# Antibody Fv variants against a MarR family regulator

The target was a bacterial MarR family transcriptional regulator.

Target sequence (residues cited without a prefix): MAEICIKRIYEAAEPDDGFRVLVDRLWPRGISKSRAALADWWKDIAPSPELRTWFGHKAEHFAEFAEKYRVELSTGTAGPTHMVTVAEHLKAGENITLLYGAKDPEINHARVLREWMYAMMDK

Starting Fv (heavy chain H: and light chain L:, each numbered sequentially): VH: EVQLVQSGAEVKKPGASVKVSCKASGYRFIVYAIHWVRQAPGQGLEWIGGIQALFGYAFYRRKFQGRVTMTADTSTSTVYMELSSLRSEDTAVYYCARADGSYGELGYWGQGTLVTVSS VL: DVQVTQSPSSLSASVGDRVTITCRSSESNSFGGGSSGVSWYLHKPGKAPQLLIYEASTRASGVPDRFSGSGSGTDFTLTISSLQPEDFATYYCQQKYLEYLTFGQGTKVEIK

Folding the sequences together gives this model.
Amino acid sequence: MAEICIKRIYEAAEPDDGFRVLVDRLWPRGISKSRAALADWWKDIAPSPELRTWFGHKAEHFAEFAEKYRVELSTGTAGPTHMVTVAEHLKAGENITLLYGAKDPEINHARVLREWMYAMMDK
Amino acid sequence: EVQLVQSGAEVKKPGASVKVSCKASGYRFIVYAIHWVRQAPGQGLEWIGGIQALFGYAFYRRKFQGRVTMTADTSTSTVYMELSSLRSEDTAVYYCARADGSYGELGYWGQGTLVTVSS
Amino acid sequence: DVQVTQSPSSLSASVGDRVTITCRSSESNSFGGGSSGVSWYLHKPGKAPQLLIYEASTRASGVPDRFSGSGSGTDFTLTISSLQPEDFATYYCQQKYLEYLTFGQGTKVEIK
């Protein structure tokens, strides 16, 4: 069954990654386009620059950050737009891998995004 | 081309409700939120709320919470705004508008629907 | 709730004048840090509002280049570099905070 995966962009690309998409607003430092092997770059699904700046990668802000990010996803255009694409790939049996640059595997927006996408698909 | 076509003018008595429709065409209806903005005579633009059609997620300005309901019908590409317990100060032109991106920019507007509340 | 105030409330100007309208919010709309950008609209009686500028400075499609926007934080400006007869209208700024939109009270631009 096809899945939504998350992966740091610095890890090696694998065939099972399927549709590889960067979900950061800015290009991560120290990685070439050839190494990234992206199918697409969804800048607009990343947290707003203002929310990202407020969050500042502070662990004590993460719960609030996640709630505000879900509001951005649920009320904007980027969430619905890319959810349609995600649903199409999964229906076709292709995995989608959300790529991110942050080094903390627990405190990052890609994790919130994956959870949000699954929650929206259950509706 | 993107079009938002609203239902016609309404005349209502105080205490009644009004339901205005906004039919969308020319774009992928379910991926854009539709917002509602009104202008009372001699007044500025006032945001009422919006709805994200894919999720059925409606959100309202606090002033209207409890009096307004927004719904979407994806089979007809139509959003509705219902305002209840009408008062004379609710007399206004009501617009639907599509939010085009992340900054809430409203790039496409319906033609407006005049709602008149009078005894 | 964020409050948005435009200045001036009205102005009179001649064709060819440079017109400046300011938009100020009571709080930053960027979670206590910076601005997420302001949109500017032109509104004439009997017509739907028209988007002029979004993201503080990006001109909407089809909008003449005499219209420009600038600003950050809580202070934003719309400039009309050379006022034309068709620019007689009321102008609104609009901010976004999460799902909420807030319009300024409007600035009426009248031709002398």

Every structure and effect described here came from computational prediction, and none was measured.

## Step 1: L:F31Y

With L:F31Y, predicted engagement with the target likely remained steady. The phenylalanine in CDR-L1 lay against E50, L51, W54 and K68, all in target helices, and tyrosine met the same residues. The ring apparently did the packing, and the hydroxyl added little. The starting design remained the template, the best design so far on which each variant was built.

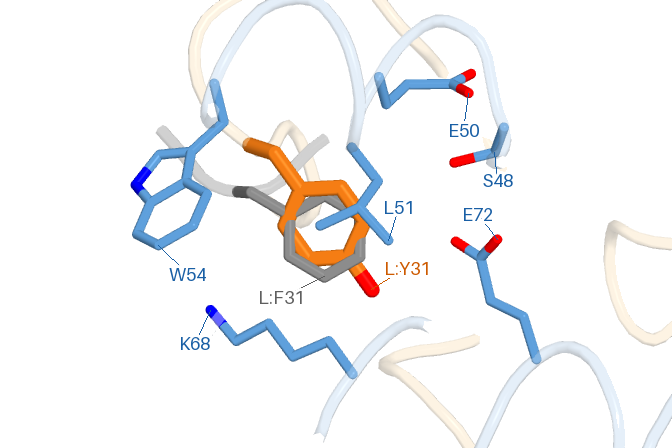
L:F31Y near target E50, L51, W54 and K68, with the old side chain gray, the new one orange and target residues blue. In every panel, a dashed line is a polar contact in that particular model; only those that persist from model to model count as bonds in the text.

## Step 2: H:R28S

H:R28S was predicted to be an affinity-enhancing change. The CDR-H1 arginine had rested on V84 and formed a salt bridge with E88, whereas serine made no lasting contact. Elsewhere, H:V31 picked up T77 and H:F55 picked up M83. Removing the long side chain may have let the heavy-chain loops settle into packing worth more than the salt bridge. This variant became the template.

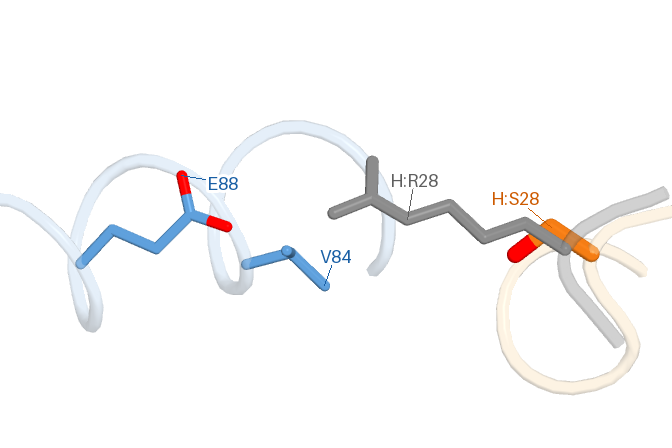
H:R28S with target V84 and E88.

## Step 3: H:A58P and L:S36D

The variant with H:A58P and L:S36D was modelled as engaging the target far less strongly than the template did. H:A58 in CDR-H2 had made no stable contact, while L:S36 in CDR-L1 had hydrogen-bonded to E50. The variant could not be placed reliably on the target, so its contacts were unknown. Aspartate may have repelled E50, or proline may have distorted CDR-H2. Neither substitution was kept.

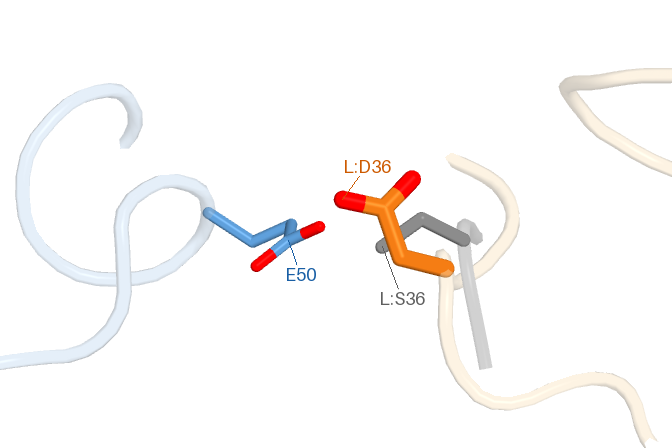
L:S36D beside target E50, with the variant superimposed on the earlier design's pose.

## Step 4: H:S102N and L:F31Y

Together, H:S102N and L:F31Y were expected to raise affinity. In CDR-H3, the serine had lacked a regular partner, but asparagine hydrogen-bonded to the backbone of D44, T77 and A78. The backbones of H:G101 and L:S36 gained bonds to T77 and E50, respectively. H:V31 shifted from T77 to P80, and L:E99 left T75.

L:Y31 retained the phenylalanine's contact with W54 but not with K68. Because L:F31Y alone had been neutral on the starting design, the likelier contributor was asparagine, whose amide could reach farther than serine's hydroxyl. Both substitutions entered the template.

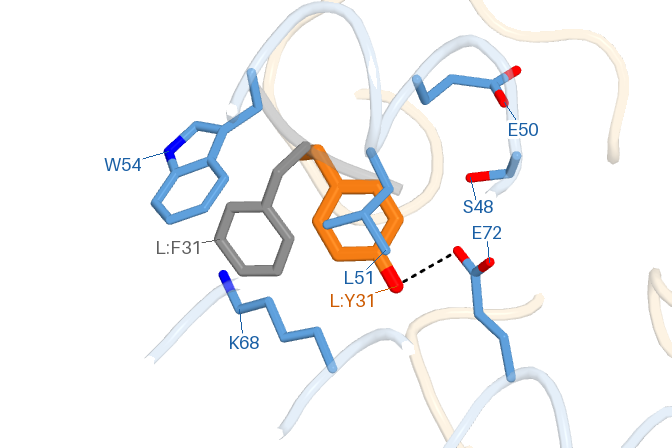
L:F31Y among target E50, L51, W54 and K68.

## Step 5: H:I30Y

The binder bearing H:I30Y underperformed the template in the prediction. This CDR-H1 isoleucine had only grazed P80 and V84, and tyrosine grazed P80 alone. H:Y103 gained a hydrogen bond to E50, but H:V31 slid from P80 to T77 and H:G101 lost its backbone bond to T77. The larger ring seemed to disturb its neighbours without adding packing of its own, and it was dropped.

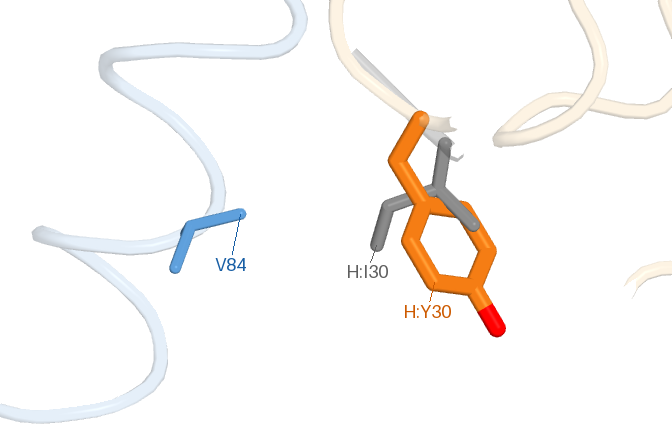
H:I30Y near target V84.

## Step 6: H:Y32L and H:L54T

With H:Y32L and H:L54T, modelled engagement likely faded sharply. Leucine in CDR-H1 still met T77, and threonine in CDR-H2 still met P80. The losses lay around them: H:V31 left P80, H:G101 lost its bond to T77, and H:N102 lost its bond to D44. The smaller side chains may have supported the loops less well, although their separate effects were unresolved. The template was unchanged.

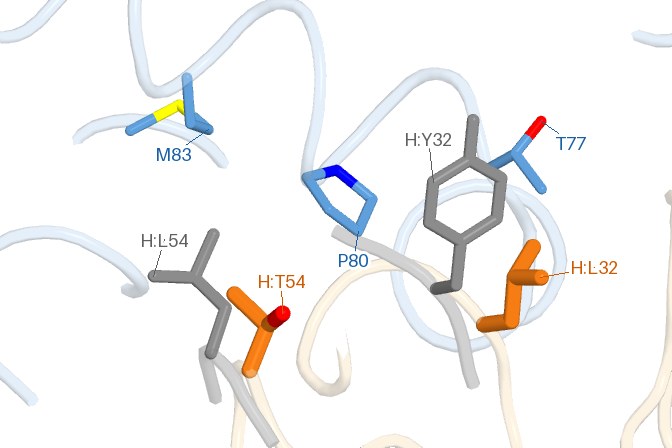
H:Y32L and H:L54T with target T77, P80 and M83.

## Step 7: L:K96L

L:K96L was computed to be a roughly affinity-neutral change. The CDR-L3 lysine had hydrogen-bonded to T75, leucine found no consistent partner, and L:L98 lost V71. In exchange, H:Y103 bonded to R25 and lay against S48, while the L:S35 backbone bonded to E50. These gains plausibly offset the losses. The template retained lysine.

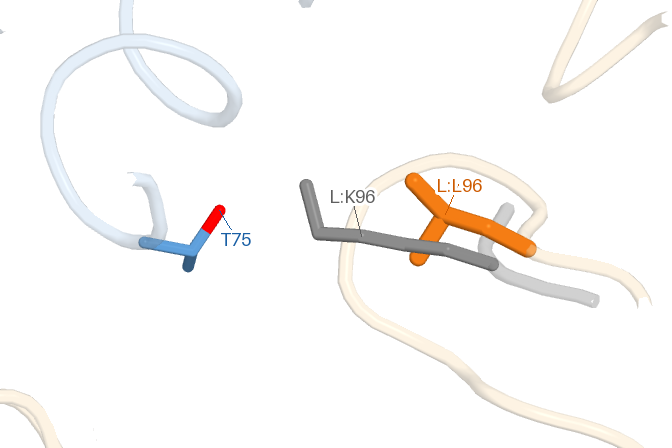
L:K96L beside target T75.

## Step 8: L:Y31H and L:E99V

The variant with L:Y31H and L:E99V was predicted to engage the target much more weakly than the template. L:Y31 had leaned on W54, and L:E99 in CDR-L3 on V71. No trustworthy arrangement of the new complex emerged, so contacts could not explain the drop. The smaller, more polar histidine ring may have suited W54 poorly, but the short, branched valine could equally have been responsible. Both were discarded.

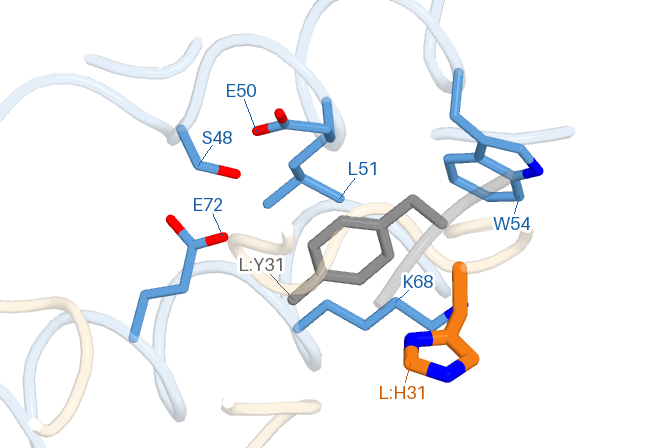
L:Y31H with target E50, L51, W54 and K68.

## Step 9: H:F59W and H:N102L

H:F59W with H:N102L was expected to lower affinity. Tryptophan in CDR-H2 covered T75 as phenylalanine had. Leucine, lacking an amide, exchanged the bonds to D44, T77 and A78 for packing against S48 and E72. H:Y103 gained packing and a hydrogen bond with E50, but the bonds from H:G101 to T77, the L:S36 backbone to E50 and L:K96 to T75 disappeared. This step alone could not assign the cost to either substitution, and the template stood.

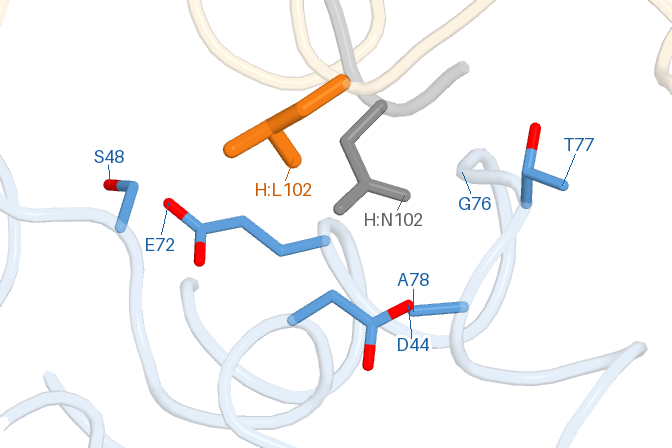
H:N102L with target D44, S48, E72, T77 and A78.

## Step 10: H:I30V and H:N102L

The binder bearing H:I30V and H:N102L performed much like the template in the prediction. Valine skimmed P80 but no longer V84, and leucine again gave up the asparagine's bonds, this time resting on E72. H:Q52 lost its bond to G76, H:G101 lost its bond to T77, and H:V31 moved from P80 to T77. H:Y103 again engaged E50, perhaps compensating.

Asparagine was thus replaceable in this setting, which cast suspicion on the bulky H:F59W in step 9, unless H:I30V had hidden a cost here. Neither substitution was carried forward.

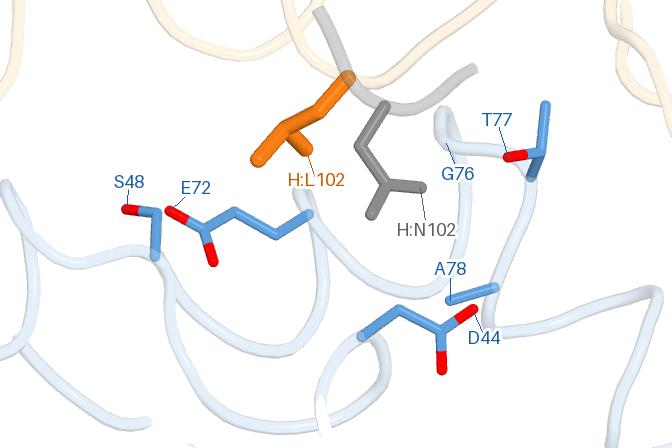
H:N102L near target D44, E72, G76, T77 and A78.

## Step 11: H:A53P and H:A58T

With H:A53P and H:A58T, predicted engagement likely intensified. Neither CDR-H2 position had a persistent target contact before or after, so contacts did not account for the gain. Proline may have stiffened the loop that presented H:L54 and H:F55, or threonine may have steadied the strand between H:Y57 and H:F59. The pair joined the template, with their individual contributions unknown.

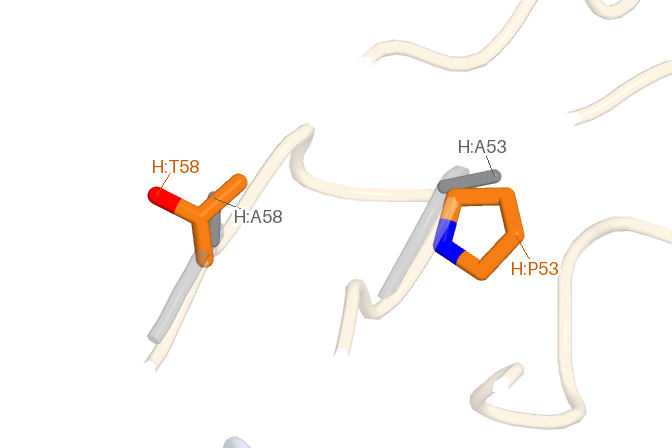
H:A53P and H:A58T, with no target residue near enough to be drawn.

## Step 12: H:Y32T and H:G101N

H:Y32T with H:G101N was predicted to be a strongly affinity-reducing change. Both original residues had held T77 in a target loop, H:Y32 through packing and H:G101 through backbone hydrogen bonds. Threonine scarcely reached T77, and asparagine made no sustained contact. L:E99 regained T75, but L:Y31 left W54, and the bonds from the L:S36 backbone to E50 and from L:K96 to T75 were lost. Losing the ring, or adding a side chain where glycine had allowed a close approach, could have unseated the Fv. The template was retained.

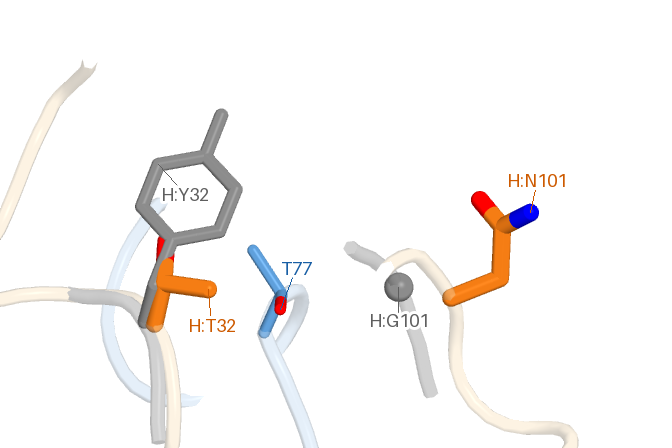
H:Y32T and H:G101N around target T77.

## Step 13: H:L54G and H:F59Y

As modelled, the variant with H:L54G and H:F59Y engaged the target far less strongly than the template did. Leucine had covered P80 and M83, and glycine reached neither, whereas tyrosine preserved the phenylalanine's contact with T75. H:V31 slipped from P80 and T81 to T77, and H:G101 lost its bond to the T77 backbone. The missing hydrophobic side chain was the more plausible cause, though it was not tested alone. Neither substitution was adopted.

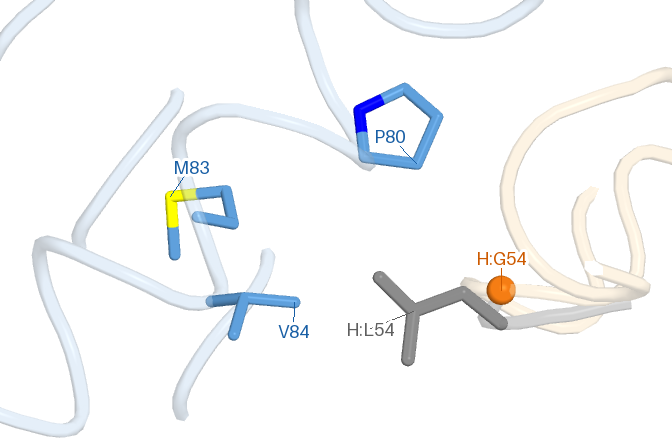
H:L54G with target P80, M83 and V84.

## Step 14: H:V31G

H:V31G was expected to lower affinity greatly. The CDR-H1 valine had sat against P80 and T81, while glycine only brushed these residues and T77. As a single substitution, this tied the loss to one position, probably through lost nonpolar packing and perhaps a looser loop. The template kept valine.

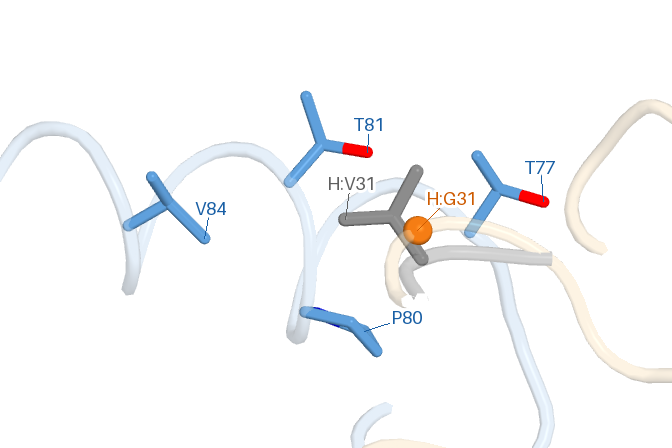
H:V31G with target T77, P80, T81 and V84.

## The combined design: H:R28S, H:A53P, H:A58T, H:S102N and L:F31Y

The template from step 11 was the best design overall. It ranked far above the start in the predictions, and its interface was modelled with confidence.

Final sequence: VH: EVQLVQSGAEVKKPGASVKVSCKASGYSFIVYAIHWVRQAPGQGLEWIGGIQPLFGYTFYRRKFQGRVTMTADTSTSTVYMELSSLRSEDTAVYYCARADGNYGELGYWGQGTLVTVSS VL: DVQVTQSPSSLSASVGDRVTITCRSSESNSYGGGSSGVSWYLHKPGKAPQLLIYEASTRASGVPDRFSGSGSGTDFTLTISSLQPEDFATYYCQQKYLEYLTFGQGTKVEIK

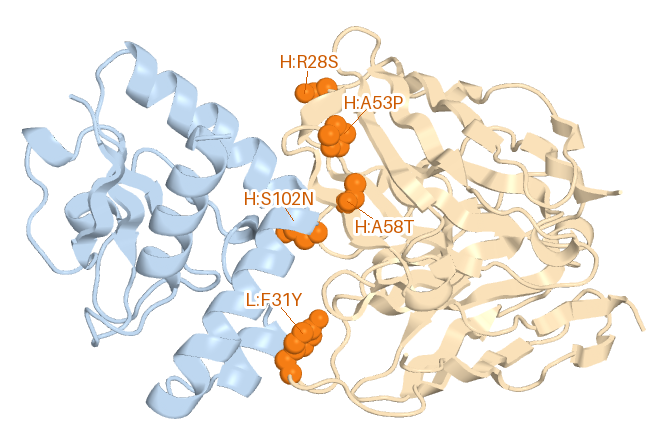
The whole final complex, with the target pale blue, the binder pale orange and side chains that differ from the start as orange spheres.

## What this target wanted from a binder

The predictions favored hydrophobic cover for the helical surface around P80. H:V31 lay on P80 and T81, H:L54 on P80 and M83, and the H:F55 ring, never varied, extended to W116 and M120. Along S74 to A78, they favored aromatics at H:Y32, H:Y57 and H:F59, glycine at H:G101, and backbone-bonding amides at H:Q52 and H:N102, although leucine replaced the latter without cost in one pairing. In the light chain, phenylalanine or tyrosine at L:31 suited the W54 patch, and the neutral L:S36 bonded to E50. Away from direct contact, serine was preferred to arginine at H:28, and H:P53 with H:T58 to the original alanines.

The clearest things to avoid were glycine at H:31 and tyrosine at H:30. On the less direct evidence of paired substitutions, the predictions also disfavored shrinking H:Y32 or H:L54, enlarging H:G101 or H:F59, combining an acid at L:36 with proline at H:58, and combining L:Y31H with L:E99V.